Side-chain replacements in a nanobody against an archaeal Mrr domain protein

The target was an archaeal restriction endonuclease type IV Mrr domain-containing protein.

Target sequence: MSRGSLIELASKYFRQNGYTIEKDAVLEGISGLPRKFDMVIRKGKEQHSVWIKDWKRTVGVNIVINMDKASEDVGFPKPVMISDKFSGHAKAYANRRGITLLSKRQILRMLG

Starting nanobody, numbered sequentially along the chain: EVQLVESGGGLVQAGGSLRLSCVASGIDIDDNYLAWYRQPPGNERDWVATIVSSKLYYADSVKGRFTVSRDNAKNTLYLQMNSLEPEDTATYYCWDQDDDIWGQGTLVTVSS

Computed backbone of the complex, before any changes:
Amino acid sequence: MSRGSLIELASKYFRQNGYTIEKDAVLEGISGLPRKFDMVIRKGKEQHSVWIKDWKRTVGVNIVINMDKASEDVGFPKPVMISDKFSGHAKAYANRRGITLLSKRQILRMLG
Amino acid sequence: EVQLVESGGGLVQAGGSLRLSCVASGIDIDDNYLAWYRQPPGNERDWVATIVSSKLYYADSVKGRFTVSRDNAKNTLYLQMNSLEPEDTATYYCWDQDDDIWGQGTLVTVSS
Repeated sequence: MSRGSLIELASKYFRQNGYTIEKDAVLEGISGLPRKFDMVIRKGKEQHSVWIKDWKRTVGVNIVINMDKASEDVGFPKPVMISDKFSGHAKAYANRRGITLLSKRQILRMLG
Repeated sequence: EVQLVESGGGLVQAGGSLRLSCVASGIDIDDNYLAWYRQPPGNERDWVATIVSSKLYYADSVKGRFTVSRDNAKNTLYLQMNSLEPEDTATYYCWDQDDDIWGQGTLVTVSS
């Protein structure tokens, strides 16, 4: 079980890995749609958009696809999604697209 | 048990006004990314308006005529539609990106 919010845990993890964090970013996509990310993380020339789903349910592939589309719309490659559990289809899609899926358990292990 | 329910749709003459409501239950919509989409008959679903981080965004086709707002006390998202045109005829959906839930839709028909 989490000992803090998933956003706080993710923040700690990214900072330990040398990223700076912009929280609650809203960017205008090439499509003209506003695209909201829980974080944009930066290290050197790397930029990654991040969605954080702090809920108990399993993240399905449609949510990962939605993040992928939002990230492409703002020109950020290799987005990151953080949640508790991901479905097999979500993992397969993410692997093919170069999307990083991090579980709460993985983050806790890396911090601990 | 988490859901969004739209209401307020109906038949209206061109030039008229309608106010749509989207009531959330099982979650608080507070500062969430909340959007209205619409699906005209026989067409794809189109983005209409978004409210996020106290900022308002509109598709070009509705700017100046539609206003999105929320009432956190009532856990409700609104879409005020003025100067309605026949091209505004569609089923209107609300979407909460943070929780990834859609409403069932409410039909708006604008007659000449």

All structures, and all verdicts on whether a replacement strengthened, weakened or maintained binding, came from computation rather than measurement.

1. The replacement Y33W, in CDR1 of the nanobody, was predicted to weaken binding greatly. The tyrosine had formed a hydrogen bond to the backbone of target P34 and lain against target P34 and K36. With tryptophan, no reliable complex could be modelled. The larger ring lacks the hydroxyl and may have been unable to reproduce this fit, so the starting sequence remained the working design.

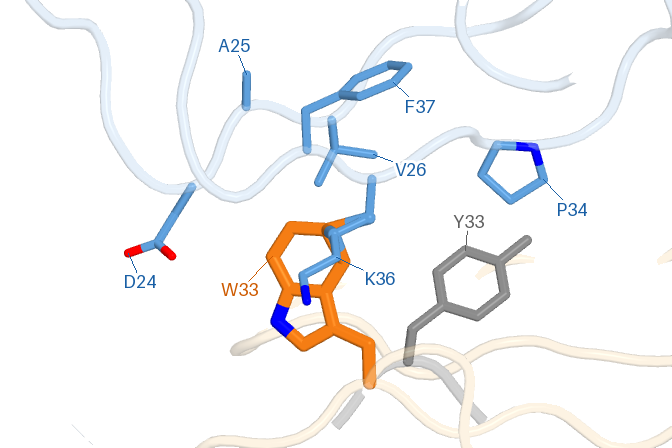
Y33W is shown near target P34 and K36, with the old side chain in gray, the new one in orange and target residues in blue. Dashes in these pictures mark polar contacts in a single prediction; the discussion ignores those that don't recur across predictions.

2. In CDR2, Y57T was computed to be strongly unfavorable and was dropped. Nanobody Y57 had rested on target V26 and P34, nonpolar side chains well suited to the face of an aromatic ring. Threonine was probably too short to cover both, and the variant had no dependable binding position.

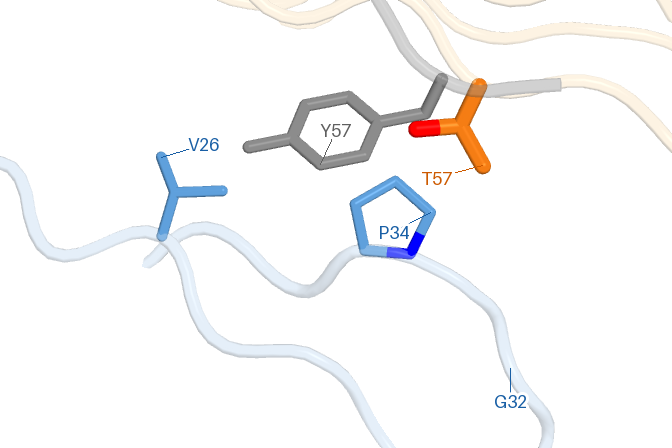
Y57T is shown with target V26, G32 and P34.

3. Y33H was predicted to be very harmful and was discarded. Histidine kept a ring at this CDR1 position, but the placement of the nanobody became uncertain. Since both a larger and a smaller ring had fared badly, the position probably depended on tyrosine's particular shape and its ability to reach the backbone of target P34.

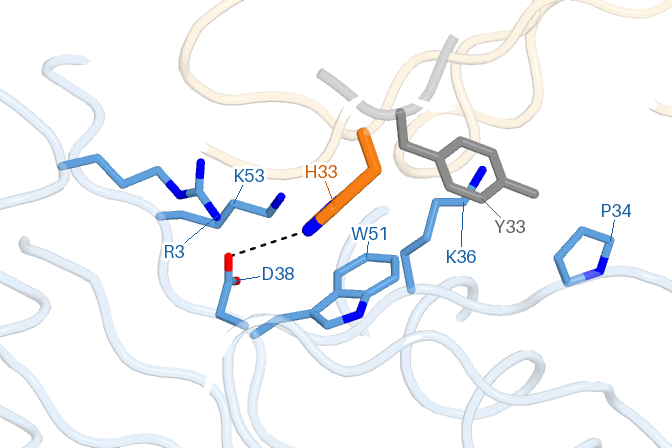
Y33H is shown with target residues including P34, K36 and D38.

4. The CDR2 replacement S53D was predicted to be harmless, though no real improvement, and was not kept. The serine had made no consistent contact, whereas the aspartate formed a salt bridge with target K36. Elsewhere, nanobody W47 gained packing against target G32, and nanobody D100 a hydrogen bond to target N62. Nanobody D98, however, lost its own salt bridge to that lysine, so one charge pair may simply have been traded for another.

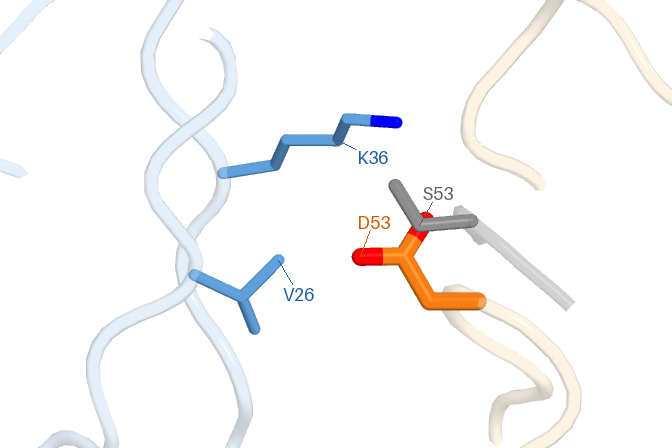
S53D is shown with target V26 and K36.

5. T50Y, also in CDR2, was computed to be highly unfavorable and was set aside. The compact threonine had sat against target P34, a proline also contacted by nanobody Y33, W47 and Y57. A bulky ring probably had no room among these neighbors, although the model of the variant was too uncertain to confirm crowding.

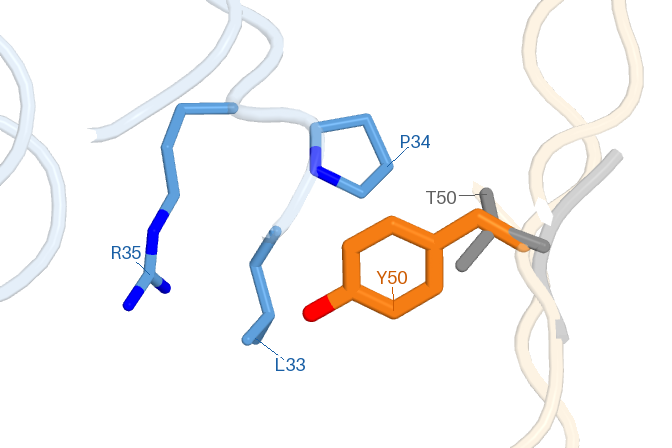
T50Y is shown near target L33, P34 and R35, with the variant laid onto the earlier design's pose.

6. In CDR3, Q97E was predicted to strengthen binding greatly, and it entered the working design. The glutamine had packed against target W51 and hydrogen-bonded to the backbone of target K36, while its own backbone bonded to target K53. Glutamate retained only the W51 packing, so the contacts did not explain the gain. A negative charge on a side chain of nearly the same shape may have suited the nearby target lysines, but no salt bridge from E97 was seen.

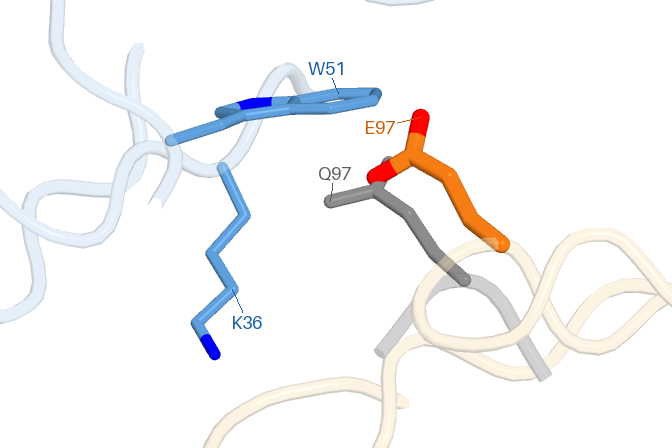
Q97E is shown with target K36 and W51.

7. E97M was predicted to be severely harmful, and glutamate stayed. Methionine is flexible and nonpolar, and in principle could have lain against target W51 as the glutamate had. Yet no convincing complex emerged, which suggested that the polar, charged end of the side chain mattered as well as its packing.

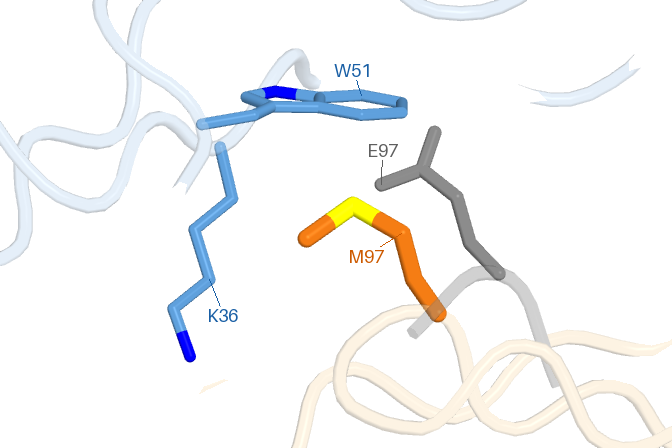
E97M is shown with target K36 and W51.

8. The neighboring CDR3 replacement D98Y was computed to be strongly unfavorable and was not adopted. In the working design, the only contact of D98 was a backbone hydrogen bond to target K53. Tyrosine could in principle preserve such a bond, but the variant could not be placed reliably. The contacts offered no explanation, though the larger side chain may have disturbed the loop as it then stood.

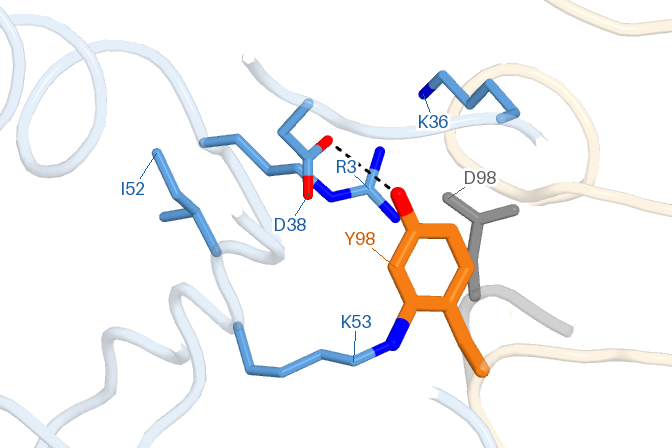
D98Y is shown with target residues including K36, I52 and K53.

9. E97D was predicted to weaken binding sharply and was rejected. Aspartate preserved the negative charge but was shorter by a methylene group, and the modelled complex lost its definition. It probably could not lie along target W51 as glutamate did. Taken with the glutamine and methionine variants, this suggested that nanobody position 97 needed both length and charge.

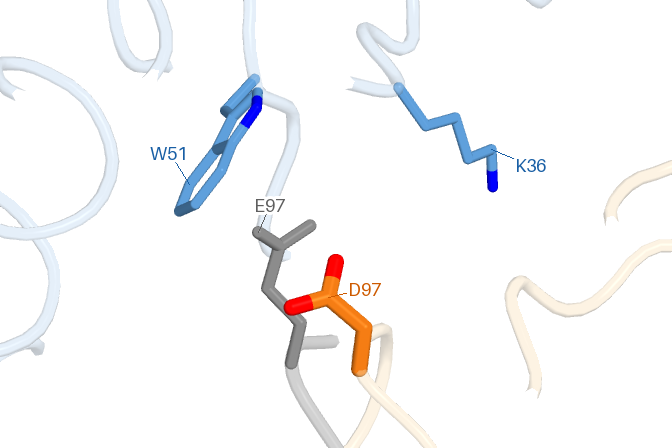
E97D is shown with target K36 and W51.

10. S53A left predicted binding essentially unchanged, and the serine was retained. This CDR2 residue had only grazed target V26 in the working design, and alanine made no consistent contact. With aspartate also tolerated, the position appeared to lie at the margin of the interface.

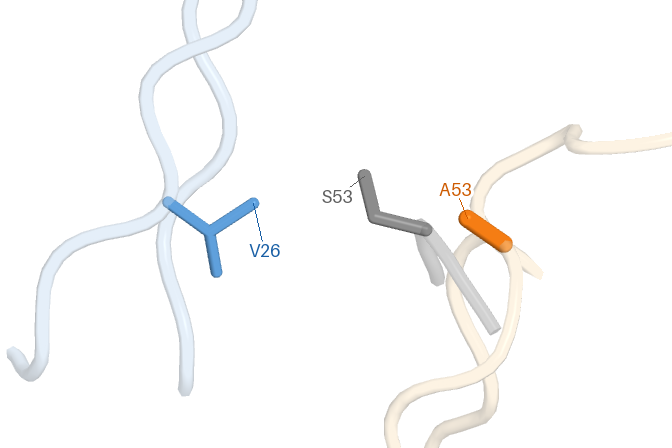
S53A is shown with target V26.

11. For D98W, the computed effect was highly unfavorable, and the working design stood. The aspartate's backbone had bonded to target K53, whereas the tryptophan variant had no trustworthy binding position. As in round 8, the loop in its current sequence seemed not to accept a large ring here, for reasons the contacts did not reveal.

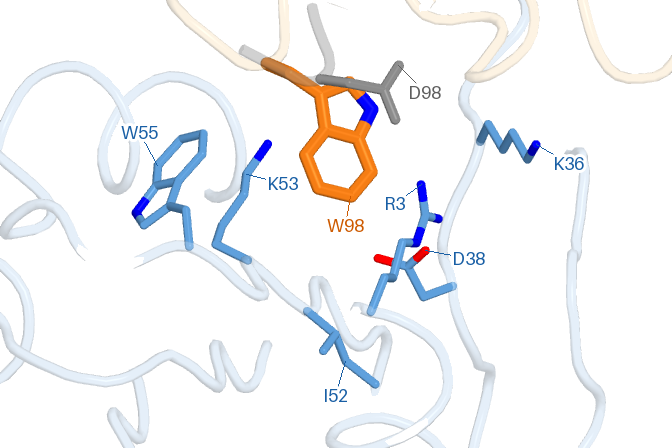
D98W is shown with target residues including K36, K53 and W55.

12. W95Q, at the base of CDR3, was predicted to be very harmful and was discarded. The tryptophan had made only a glancing contact with target N66, yet with glutamine the complex became uncertain. So slight a contact hardly accounted for the result. The large ring may instead have supported the shape of the nanobody's own binding loop.

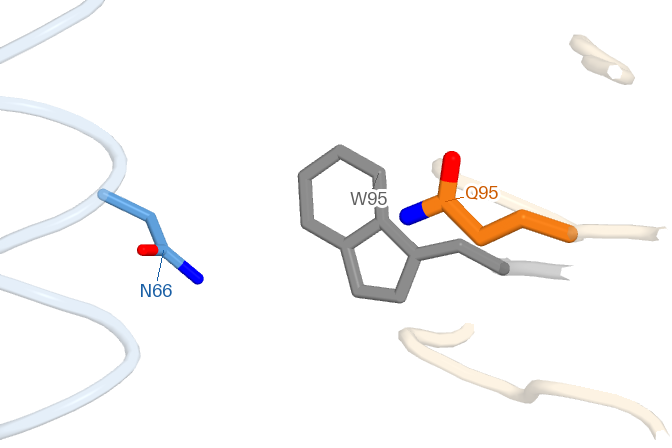
W95Q is shown with target N66.

13. In CDR2, V52Y was predicted to weaken binding substantially, so valine was kept. The valine had packed against target V26 and K36. Tyrosine preserved both contacts and added a hydrogen bond to target D24, so the contacts alone did not explain the loss. The ring may have fitted awkwardly in a space suited to a small branched side chain, at a cost the new bond could not repay.

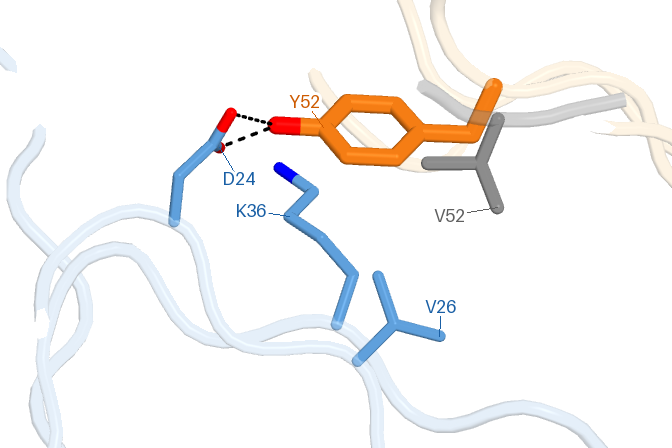
V52Y is shown with target D24, V26 and K36.

14. The CDR1 replacement D31W was computed to be roughly neutral and was not carried forward. The aspartate had no lasting contact with the target, and the tryptophan merely brushed target K36. A large aromatic side chain apparently offered little where it had almost no surface to lie against.

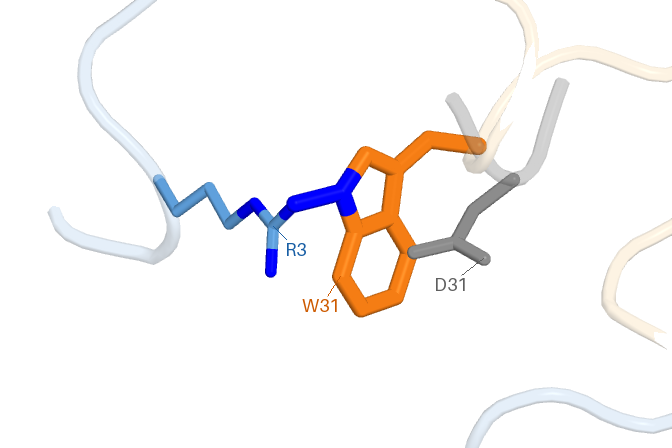
D31W is shown with target R3.

15. Y57S was computed to be strongly unfavorable and was dropped. Serine at this CDR2 position still touched target P34 but lost the tyrosine's contact with target V26. As with threonine, keeping a hydroxyl was not enough, which pointed to the ring as the likely source of tyrosine's value.

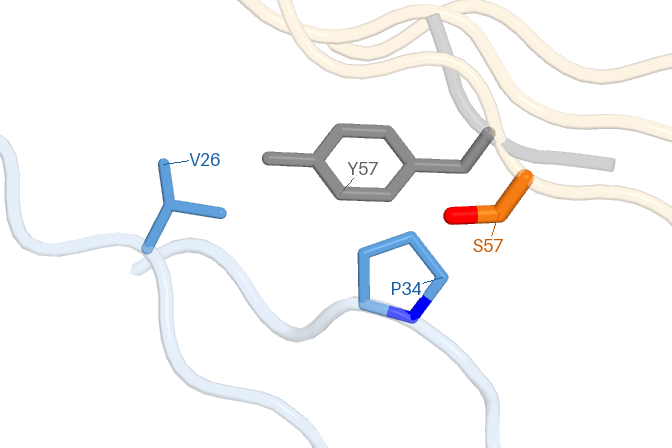
Y57S is shown with target V26 and P34.

16. In CDR3, D99Y was predicted to be helpful, and it joined Q97E in the working design. The aspartate had formed a salt bridge and a backbone hydrogen bond with target R57. Tyrosine gave these up and packed against target W55 and R57 instead. An aromatic ring suits both tryptophan and the flat end of arginine, and this packing probably outweighed a charge pair that had to compete with water.

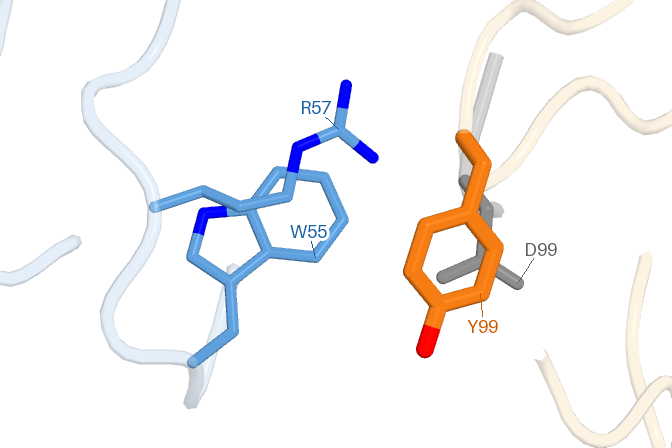
D99Y is shown with target W55 and R57.

17. T50D was predicted to be severely harmful and was not kept. Aspartate is close to threonine in size, but it put a charge where this CDR2 residue had met the nonpolar ring of target P34, and no reliable complex was obtained. Together with T50Y, the result suggested a position that needed to be both small and uncharged.

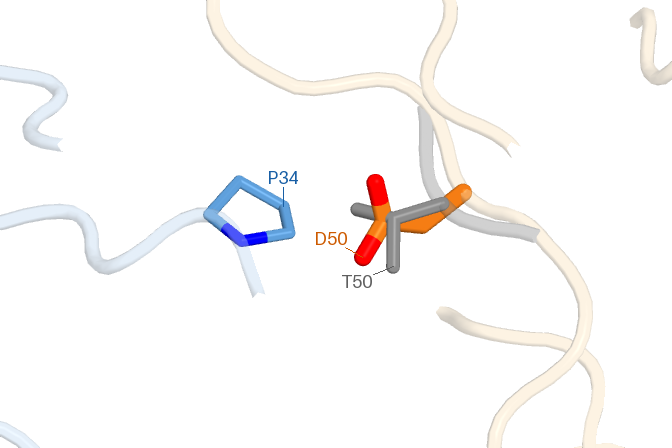
T50D is shown near target P34, with the variant laid onto the earlier design's pose.

18. Y57L was predicted to weaken binding greatly, and tyrosine remained. Leucine packed against target P34 but, like serine, missed target V26. Nanobody K55 now contacted that valine, evidently without making up the loss. Nonpolar character alone therefore seemed insufficient at this CDR2 position, where only tyrosine had been seen to span both target residues.

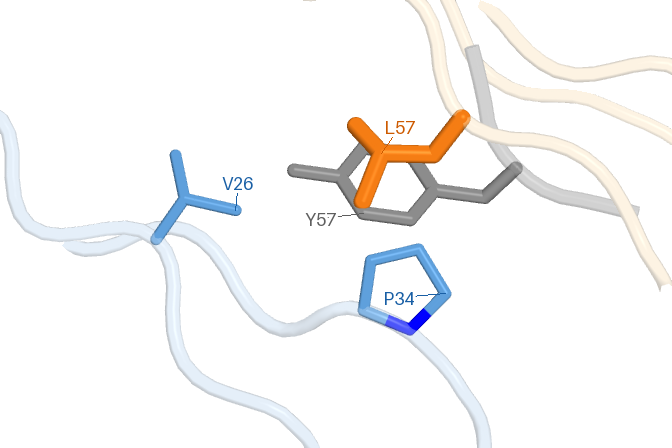
Y57L is shown with target V26 and P34.

19. D98Y, now made beside Y99, was computed to be favorable and was added to the working design. The tyrosine kept the backbone hydrogen bond to target K53, packed against target K53 and W55, and hydrogen-bonded to the backbone of target D54. Its ring could thus use nonpolar surface that aspartate had left untouched. The same replacement had been strongly unfavorable in round 8, and the only sequence difference was D99Y. The neighboring tyrosine may have settled the loop in a position that made room for another ring.

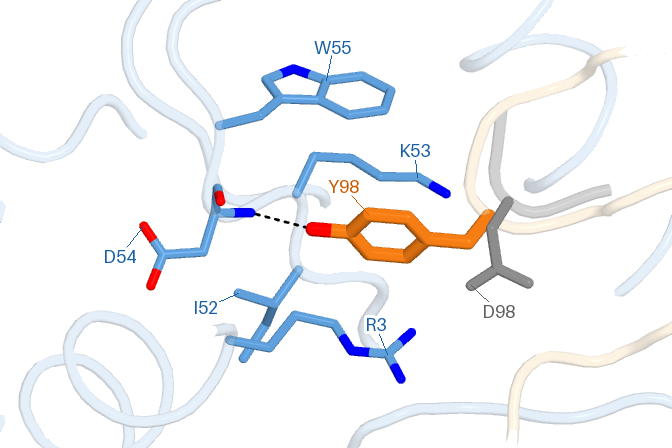
D98Y is shown with target residues including K53, D54 and W55.

The best design overall carried Q97E, D98Y and D99Y, all in CDR3. Its interface was modelled with confidence, and it was predicted to bind far better than the starting nanobody.

Final sequence: EVQLVESGGGLVQAGGSLRLSCVASGIDIDDNYLAWYRQPPGNERDWVATIVSSKLYYADSVKGRFTVSRDNAKNTLYLQMNSLEPEDTATYYCWDEYYDIWGQGTLVTVSS

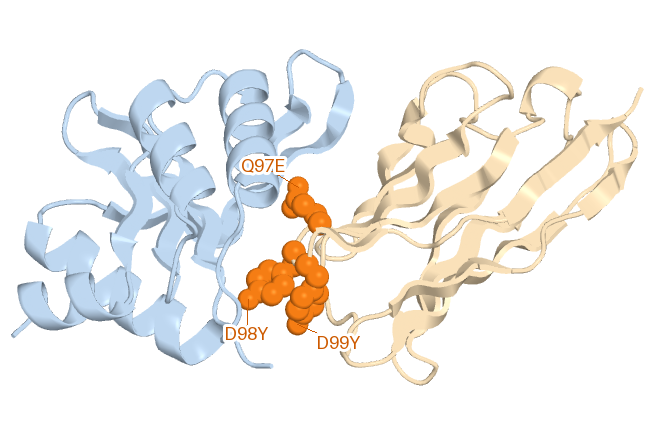
The whole final complex is shown with the target in pale blue, the nanobody in pale orange and the side chains that differ from the start as orange spheres.

The predictions favored a binder that covered two areas of this target. The first centered on target P34, with V26, L33 and K36 around it. Here they favored tyrosine at nanobody position 33 to reach the backbone of P34, tyrosine at 57 to span V26 and P34, a small uncharged threonine at 50 and a compact valine at 52. Framework W47 also packed on target L33 and P34, but was never varied. Every replacement tried at positions 33, 50, 52 and 57 was predicted to be very harmful.

The second area comprised target W51, K53, D54 and W55, and was met by CDR3. The predictions favored glutamate at nanobody position 97, apparently for its length as well as its charge, and tyrosines at 98 and 99, both of which finally packed on target W55. Tyrosine at 98 was favored only once tyrosine at 99 was present. Nanobody W95 was best retained despite its slight contact, while D100, also never varied, ended with a hydrogen bond to target N66.

The changes to avoid, by these predictions, were added bulk at nanobody positions 50 and 52, charge at 50, loss of tyrosine at 33 or 57, a shorter or uncharged side chain at 97, and a large ring at 98 while 99 was still aspartate. Replacements at the marginal positions 31 and 53 made little difference, and a new salt bridge or hydrogen bond did not by itself improve predicted binding.